# Reading an Interface Residue by Residue: A Minibinder Against a DUF4376 Domain-Containing Protein

The target is a DUF4376 domain-containing protein from Pseudomonadota, and the binder is a 65-residue minibinder.

Target sequence: MPYFQDTSGRLHFLSEDDIANGGESFLPSGCTSITDAEAEAIENPPLTLSESRKLQDAMIDAAYVVAAQMDVSYSTAAGVTKTYQADCGGSTGLDSQSVLLKAVTGYDLAAAVPSGFTWKSADNTLVAFTLDDLKGLYAAMLEQGRVAFAKRAALKAEIAAATTIEGVQAITWG

Starting binder sequence: QLSSEELREEVEEIFRRLRRERGYAKSPEELAALAPQYVMRFFSSSEAKAAAFQLMAELIRRWRQ

Predicted starting complex, target first:
């Protein structure tokens, strides 16, 4: 993929089609063609320690968001073990955690679930659930989030304390 | 369920689109911030989500090396 560098060091990209159609005539005067590797090095200079910490913090934050939303294993009082979706943060309130919370609070007001009540597992199996099972599943989702948040805090503290780029980059979620 | 090769291909396609073709992520940090929503959206099982995120994290690290 053809890249060009102008006299102030800025990169310009022309596709193969752009070049075939005379696109080079629109480049600033003094542009030179460079390799993809040279362009990559210009766009991505070696990291400083501070930049390494910033990237690693962002990667730990991303890992936390995924970990807090992983499917949760739960065994009902009747002994059926399945996993359940635990996504959260949807603006519509239709995410798994919001829907479960509404069911817990609504049926808690009624002190029971309807006869034949089921909840859908991550593999789309309908599982018989009591009100206590709804509460237990929600508690399991909260615990997963709590553990993930604590792990995030611990790893971020390690990143802040590390004194070398290699040391920072070794601090991962798993 | 996707095979491990199919999963890698899906992750690499998402990475490429986010980095260059769609203009959504201008830096490794921006791509890291976007990765969870795509991992959660495009992969259905916990195993696939975990594997996809680990591959995405590897690609992000190599971007800056």
């Amino acid at each position: 993929m053809p890249y060009f560098q102008d006299t102030s060091g800025r990169l310009h990209f022309l596709s193969e089609d752009d070049i075939a159609n005379g696109g080079e005539s629109f480049l600033p005067s003094g542009c030179t063609s460079i390799t993809d590797a040279e362009a990559e090095a210009i766009e991505n200079p070696p990291l400083t320690l501070s930049e390494s910490r910033k990237l690693q913090d962002a990667m730990i934050d991303a890992a936390y968001v995924v970990a807090a939303q992983m499917d949760v294993s739960y065994s009902t009082a009747a002994g059926v073990t399945k996993t359940y979706q635990a996504d959260c943060g949807g603006s519509t309130g239709l995410d798994s955690q919001s829907v479960l919370l509404k069911a817990v609070t609504g049926y808690d007001l009624a002190a029971a679930v309807p006869s034949g009540f089921t909840w859908k597992s991550a593999d789309n199996t309908l599982v018989a659930f009591t009100l206590d099972d709804l509460k237990g599943l929600y508690a399991a989702m909260l615990e997963q989030g709590r553990v993930a948040f604590a792990k995030r805090a611990a790893l971020k503290a390690e990143i802040a304390a590390a004194t070398t780029i290699e040391g920072v980059q070794a601090i991962t979620w798993g | 369920q996707l095979s491990s090769e199919e999963l890698r291909e899906e992750v690499e396609e998402i990475f490429r689109r986010l980095r260059r073709e769609r203009g959504y992520a201008k830096s490794p940090e921006e791509l890291a911030a976007l990765a969870p929503q795509y991992v959660m959206r495009f992969f259905s099982s916990s195993e696939a989500k975990a594997a996809a995120f680990q591959l995405m994290a590897e690609l992000i690290r190599r971007w800056r090396q």

Every structure and every change in binding described here comes from a computer model's predictions, and none of it has been measured in a laboratory.

## The third helix and its neighbour

The first variant makes two replacements on the binder's third helix, Ser46Met and Phe53Tyr. It is predicted to bind much worse, so the starting design remains the working design. In that design, Ser46 hydrogen-bonds to target Asp71, both to its side chain and to its backbone, while Phe53 lies against target Ala62, Ala63 and Val66. The model finds no trustworthy placement for the variant, so its new contacts cannot be read. A likely reason is a mismatch of polarity: Met cannot replace the hydrogen bonds of Ser, and Tyr brings a hydroxyl group to a greasy patch. The two effects cannot be separated here.

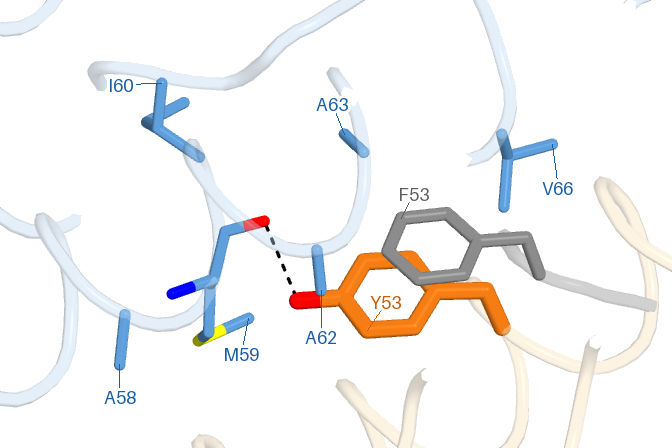
Close-up of Phe53Tyr near target Ala62, Ala63 and Val66, with the old side chain in gray, the new one in orange and the target's residues in blue. The close-ups each come from a single predicted structure, whose polar contacts are dashed; the discussion ignores those that don't recur across predictions.

The next variant pairs Gln37Ser on the second helix with Ala50Asn on the third. Predicted affinity is higher, and both replacements are carried forward into a new working design. Yet neither position does much at the interface. Residue 37 has no steady contact with the target before or after, and Ala50 only grazes target Met70, a touch that Asn50 does not keep. The contacts therefore don't explain the gain, and nothing shows which replacement matters more.

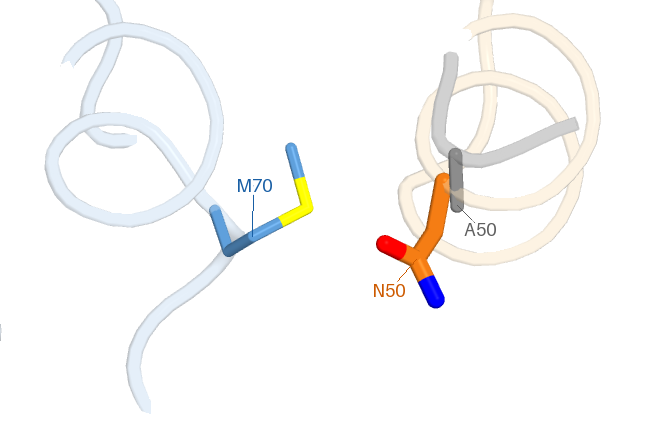
Close-up of Ala50Asn, with target Met70 drawn.

## The loop at residue 25 and the C-terminal tail

Ala25Pro, in the loop before the second helix, is now combined with Arg64Leu, near the binder's C-terminus. The result is a large predicted loss, and the working design stands. Ala25 has no steady target contact. Arg64 is busier: it lies against target Asn44, Leu47 and Leu55, and its side chain hydrogen-bonds to the backbone of target Pro45. The variant has no reliable modelled pose to compare. Leu could still meet the two target leucines but cannot form the hydrogen bond, and Pro stiffens a loop, so either replacement may be to blame.

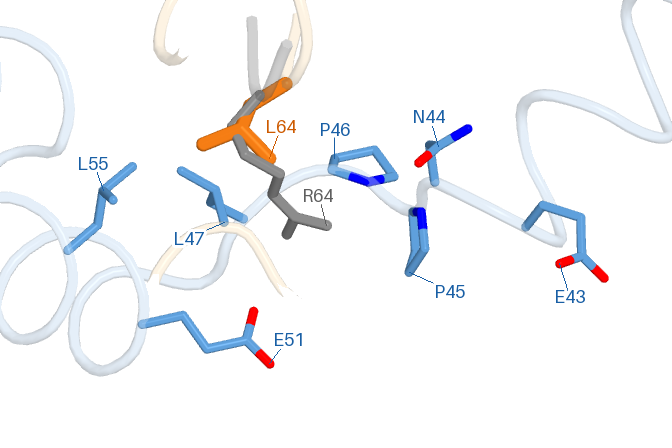
Close-up of Arg64Leu, with target Asn44, Pro45, Leu47 and Leu55 among the residues drawn.

The tail is changed at two adjacent positions in the next variant, Trp63Ser and Arg64Tyr. Predicted affinity is essentially unchanged, and the working design is kept. Trp63 had hydrogen-bonded to target Asn44, while Ser63 only brushes it. Tyr64 makes light contact with target Asn44 and Leu47, without Arg64's hydrogen bond or its contact with Leu55. A salt bridge between binder Arg19 and target Glu40 disappears as well. That so much can go at so little predicted cost suggests that these edge contacts contribute little, although a small gain and a small loss could also be cancelling out.

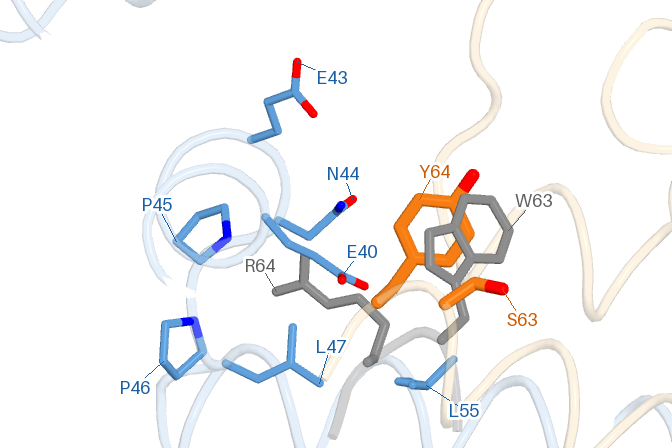
Close-up of Arg64Tyr and Trp63Ser, with target Glu40, Asn44, Pro45 and Leu47 among the residues drawn.

## Lys49 and Glu29, on facing helices

Lys49Met and Ala57His both fall on the third helix. Together they are predicted to bind far worse, and the working design does not change. Lys49 rests on target Met70, and Ala57 lightly touches target Met59. No dependable pose emerges for the variant. Met should be at ease beside another Met, so the lost contact alone does not account for the result. What Met lacks is the positive charge of Lys, and His is much bulkier than Ala; either could contribute.

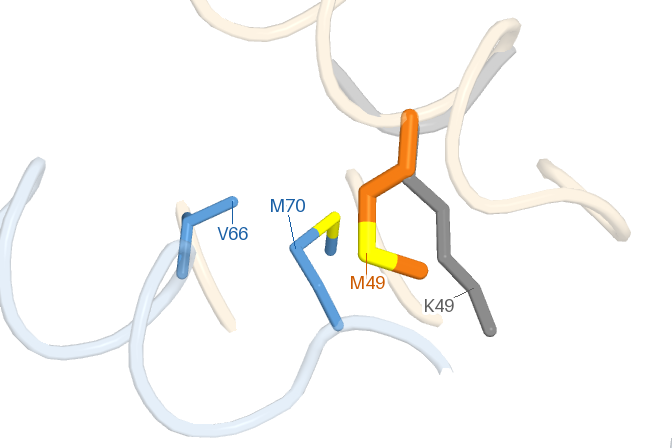
Close-up of Lys49Met, with the variant laid onto the earlier design's pose and target Val66 and Met70 drawn.

Glu29Ala, on the second helix, comes next, together with Lys49Gln on the third. Again there is a large predicted loss, and the working design remains. Glu29 sits against target Lys54, Leu55 and Ala58. Its negative charge suits the positive charge of Lys54, and Ala offers neither that charge nor the same reach. Gln49, like Met49 before it, removes the positive charge of Lys. The model gives no confident placement, so the loss cannot be divided between the two positions.

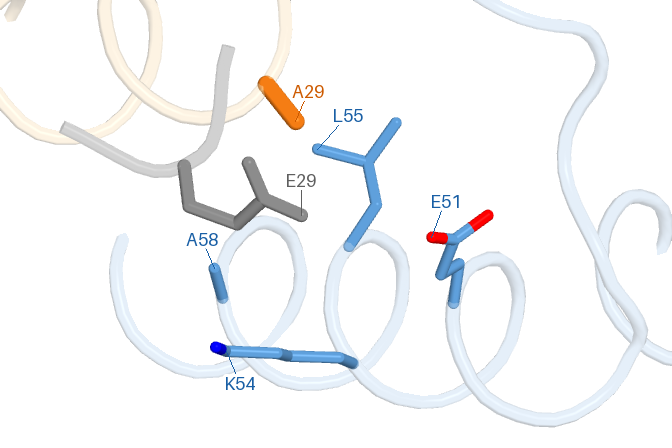
Close-up of Glu29Ala, with the variant laid onto the earlier design's pose and target Glu51, Lys54, Leu55 and Ala58 drawn.

## Pro36 and the surrounding edges

Arg19Gln, on the first helix, is joined by Pro36Arg, on the second. The variant is predicted to bind about as well as the working design, which is retained. Gln19 loses the salt bridge to target Glu40. Pro36 had rested on target Ala62, Val65 and Val66; Arg36 keeps the first two, perhaps because the carbon-rich stretch of its side chain can lie along small greasy residues. Contacts shift elsewhere too. Glu29 lets go of target Leu55 and Ala58, and Met40 of Gln69, while Pro28 gains Lys54, Leu31 gains Leu55 and Ser46 gains Met70.

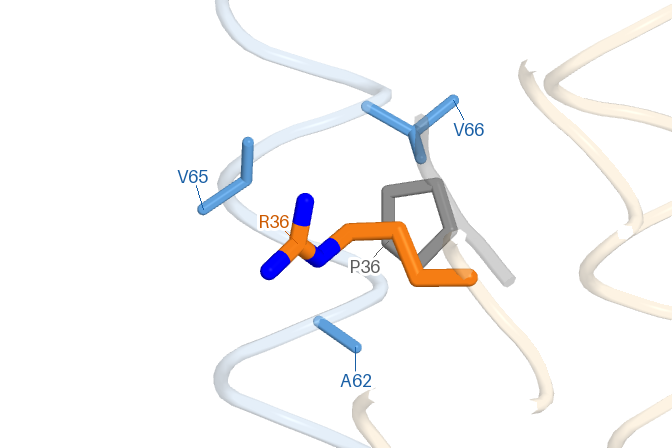
Close-up of Pro36Arg, with target Ala62, Val65 and Val66 drawn.

The following variant combines Pro36Met with Ser46Arg. Its predicted affinity is far lower, leaving the working design in place. Pro36 again starts out against target Ala62, Val65 and Val66, and Ser46 starts out hydrogen-bonded to target Asp71. The new contacts cannot be trusted. Arg might be expected to welcome the negative charge of Asp71, so charge does not explain the loss; a more plausible reason is size, since Arg, like Met in the first variant, is much larger than Ser. Met36 may also share the blame.

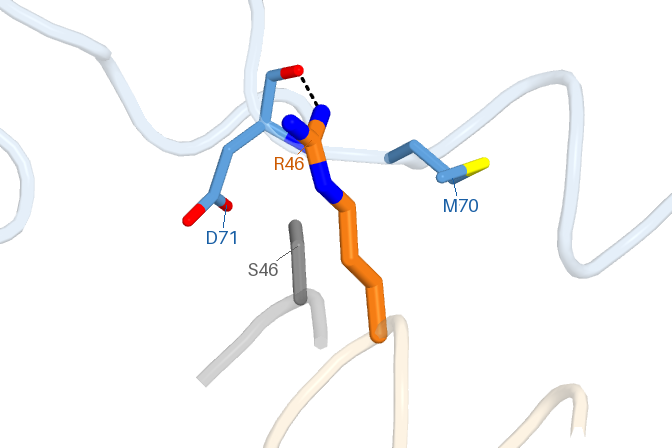
Close-up of Ser46Arg, with target Met70 and Asp71 drawn.

Two positively charged residues of the third helix are replaced by greasy ones in Lys49Leu and Arg61Met. This brings another large predicted loss, and the working design holds. Lys49 touches target Met70 and Arg61 touches target Met59. Both replacements could in principle sit comfortably beside a Met, but the modelled pose is not reliable enough to check. Lost positive charge is a possible reason, and at position 49 it is common to Met, Gln and Leu.

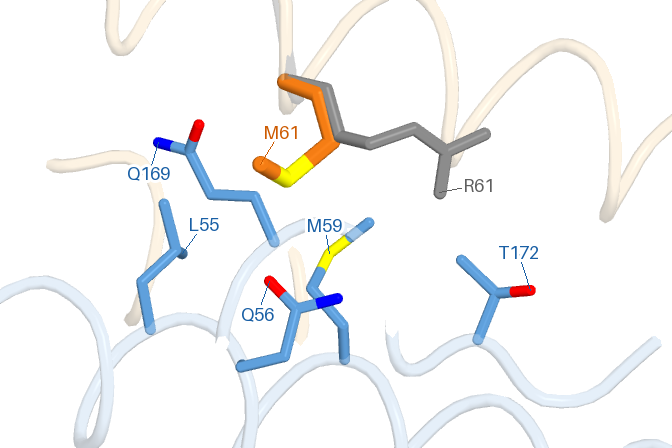
Close-up of Arg61Met, with the variant laid onto the earlier design's pose and target Leu55, Gln56, Met59, Gln169 and Thr172 drawn.

## The first helix and the loop at residue 25

Glu9Arg, on the first helix, is introduced with Ala25Gly, in the loop where Pro appeared earlier. The pair brings a predicted gain, and both replacements join the working design. Neither position steadily touches the target, before or after. Around them, Ala57 gains contact with target Met59, but Arg19 loses its salt bridge to Glu40, Trp63 its hydrogen bond to Asn44, and Ser46 some of its contact with Asp71. This tally does not explain an improvement. Gly does make a loop more flexible, which may help the binder settle, but the effect of Arg9 is not isolated.

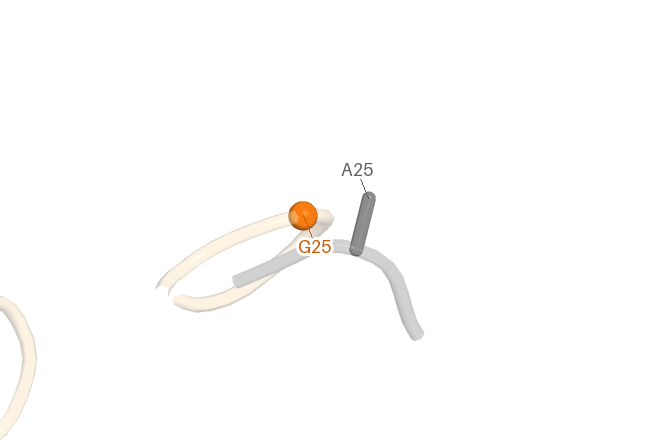
Close-up of Ala25Gly, with the old binder laid onto the new pose and no target residue close enough to be drawn.

## Glu29 on the second helix

Glu5Ala, on the first helix, accompanies Glu29Leu, on the second. The variant is predicted to bind much worse, and the working design is unchanged. Residue 5 has no steady target contact in either version, which points towards position 29 without proving it. Leu29 still meets target Lys54 and Leu55 but loses Ala58. Nearby, Ala32, Ala57 and Arg61 all lose target Met59, while the backbone of Trp63 gains a hydrogen bond to Asn44. Leu fills space but cannot answer the charge of Lys54, a plausible source of the loss.

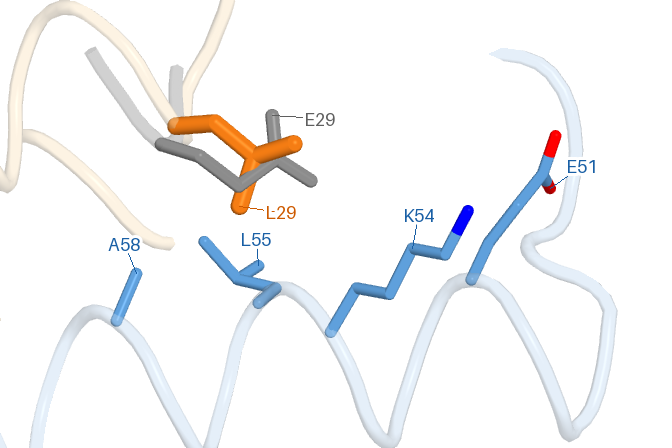
Close-up of Glu29Leu, with target Glu51, Lys54, Leu55 and Ala58 drawn.

Glu29Tyr is then tested alongside Arg64Thr. A large predicted loss follows, and the working design stays. Tyr29 keeps target Lys54 and Ala58 but not Leu55, and like Leu it lacks the negative charge. Arg64, whose side chain now hydrogen-bonds to the backbone of target Asn44, gives way to a Thr that rests on Leu47 and Leu55 instead. The whole pose shifts: Arg19 recovers its salt bridge to Glu40, Ser46 recovers contact with Asp71, and Arg61 reaches Thr172, while Ala57 loses Met59. These regained contacts evidently do not rescue the prediction.

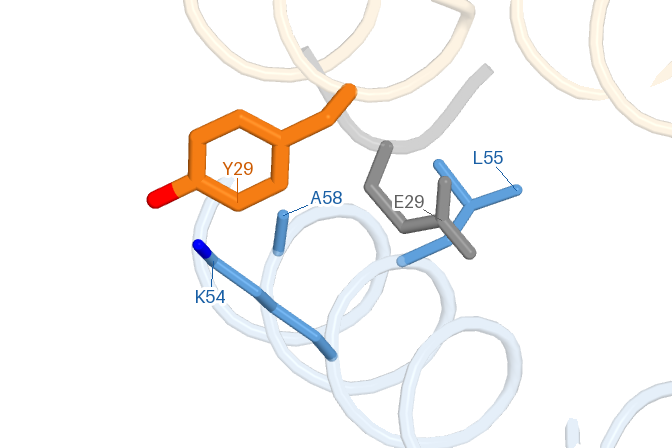
Close-up of Glu29Tyr, with the old binder laid onto the new pose and target Lys54, Leu55 and Ala58 drawn.

Glu29Gln and Ala32Arg sit about one helical turn apart. Predicted affinity is much lower, and the working design is not replaced. Gln is nearly the same size as Glu but uncharged, so it fits the idea that charge matters beside target Lys54. Ala32, however, nestles against target Ala58 and Met59, where a large, charged Arg may simply be too big. With no confident pose and two suspects, the comparison falls short of a clean test.

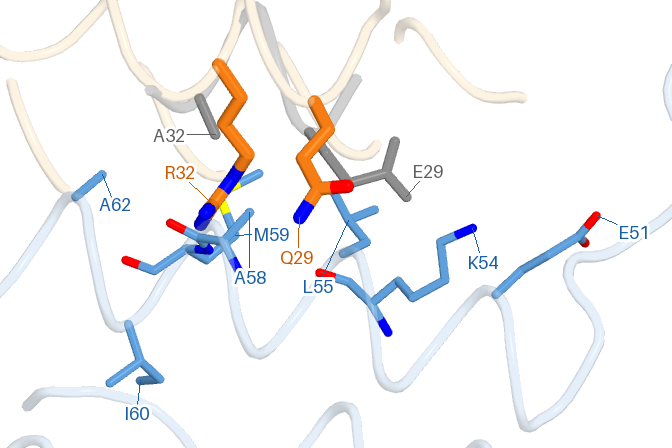
Close-up of Glu29Gln and Ala32Arg, with the variant laid onto the earlier design's pose and target Lys54, Leu55, Ala58 and Met59 among the residues drawn.

Glu29Lys reverses the charge at this position, and Asn50Asp adds a negative one on the third helix. The predicted loss is large once more, and the working design persists. Lys29 would place a positive charge near target Lys54, where repulsion is the likely outcome. Asn50 makes only slight contact with target Val66 and Met70, though a charged Asp beside those greasy residues might also cost something. The model offers no firm pose to settle the matter.

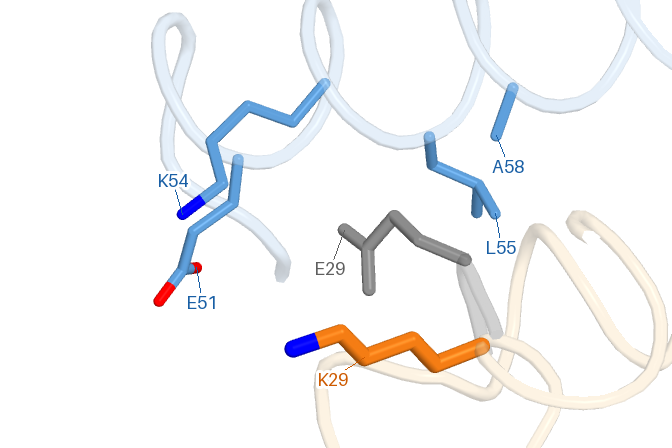
Close-up of Glu29Lys, with the variant laid onto the earlier design's pose and target Glu51, Lys54, Leu55 and Ala58 drawn.

## Phe53 and its surroundings

Asn50Met and Phe53Met put two flexible, greasy side chains on the third helix. Predicted affinity barely moves, and the working design is kept. Met50 gains broad contact with target Val66, Ala67, Met70 and Trp173. Met53 retains Ala62 and Val66 but gives up Ala63. Elsewhere, Met40 gains Val66 and Ala32 loses Met59. Met suits this greasy surface, which may be why Phe53 can be replaced without a visible penalty; still, a gain at position 50 could be hiding a loss at 53.

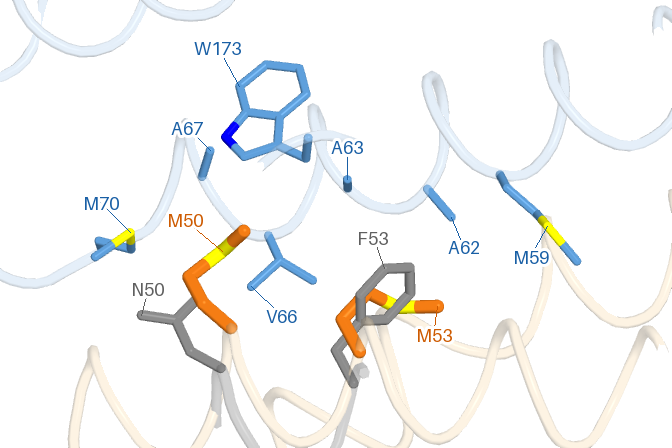
Close-up of Phe53Met and Asn50Met, with target Ala62, Ala63, Val66, Ala67, Met70 and Trp173 among the residues drawn.

Phe53Trp is paired with Arg64Tyr, a replacement already seen in the tail. The variant is predicted to bind far worse, and the working design continues. Trp53 touches the same target residues as Phe53: Ala62, Ala63 and Val66. The differences lie around it, where Glu29 loses Leu55 and Ala58, and Ala57 loses Met59, although Ser46 regains Asp71. The larger ring system of Trp may crowd the helices apart. Tyr64, which only grazes Leu47, was tolerated in an earlier background, but here it gives up Arg64's hydrogen bond and cannot be cleared.

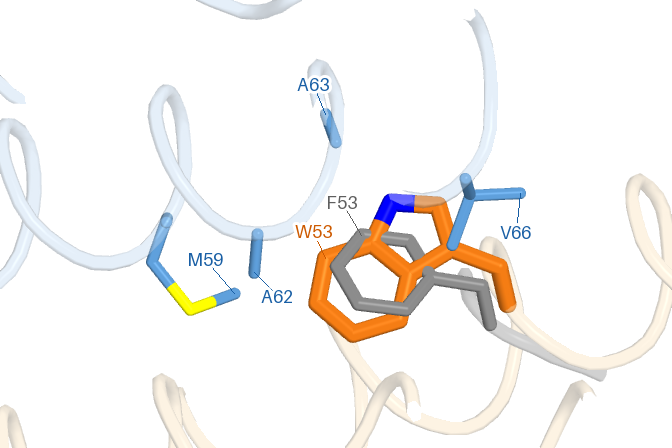
Close-up of Phe53Trp, with target Met59, Ala62, Ala63 and Val66 drawn.

## Pro36 and Arg61

Pro36Ala trims the second helix, while Arg61Phe puts an aromatic ring near the end of the third. Predicted affinity is lower, though the drop is not among the largest, and the working design stands. Ala36 keeps only a faint touch on target Ala62, losing Val65 and Val66, as expected of a smaller side chain. Phe61 leaves Met59 for Leu47, Ser52, Leu55, Ile165 and Gln169, and the pose shifts. Tyr24 gains Glu43 and Asn44, and the backbone of Gly25 hydrogen-bonds to Asn44, but Glu29 loses Leu55 and Ala58, and Ala32 loses Met59. More contacts at one residue do not guarantee a better prediction.

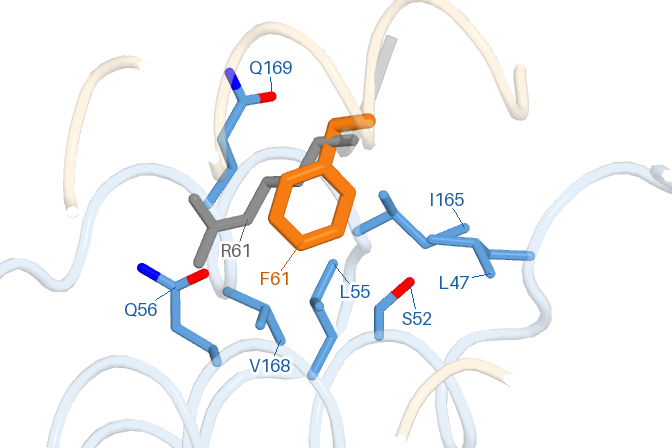
Close-up of Arg61Phe, with the old binder laid onto the new pose and target Leu47, Leu55, Ile165 and Gln169 among the residues drawn.

## The best design

The overall best is the working design carrying Gln37Ser, Ala50Asn, Glu9Arg and Ala25Gly. It is predicted to bind far better than the starting design, and its modelled interface is confident.

Final binder sequence: QLSSEELRREVEEIFRRLRRERGYGKSPEELAALAPSYVMRFFSSSEAKNAAFQLMAELIRRWRQ

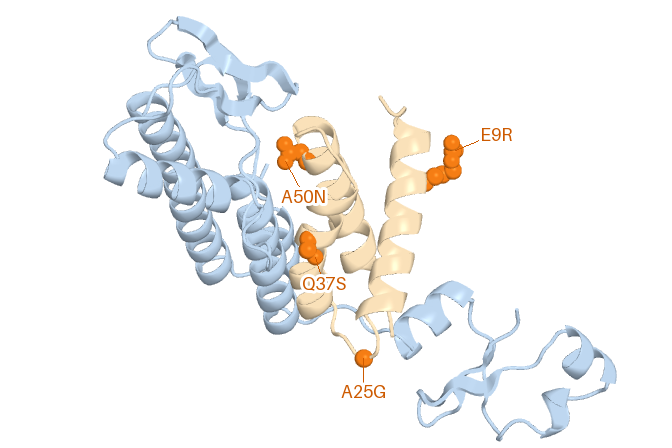
The whole final complex, with the target in pale blue, the binder in pale orange and the side chains that differ from the start shown as orange spheres.

## What this target wants from a binder

The predictions favor a binder whose second and third helices share a greasy strip of the target, running from Leu55 through Met59 and Ala62 to Val66 and Met70, with charged or polar residues at chosen points.

Position 29 gives the most consistent signal. Glu is favored beside target Lys54, and Ala, Leu, Tyr, Gln and Lys all appear in variants with large predicted losses. Each came with a partner, but the loss of negative charge is common to all five. Lys is similarly favored at position 49, where Met, Gln and Leu all coincide with large losses, though contact with Met70 alone does not explain why.

At position 46, a small side chain that can hydrogen-bond to Asp71 looks best; the much larger Met and Arg both accompany large losses. Position 53 calls for a greasy side chain of moderate size. Phe serves well and Met seems tolerable, while Tyr and Trp are doubtful. Ala32 probably needs to stay small near Ala58 and Met59, on the evidence of one paired variant.

Position 36 is more forgiving: Arg is tolerated, whereas Ala and Met appear only in weaker predictions with other changes present. Arg remains the safer choice at positions 61 and 64, although Tyr64 was neutral once. The salt bridge from Arg19 and the hydrogen bond from Trp63 look dispensable, since the best design has neither.

Finally, residues that do not touch the target deserve attention. All four replacements carried forward lie at positions with little or no direct contact, and in the loop at residue 25 the predictions favor Gly over a rigid Pro, with the usual doubt that each was tested alongside another change.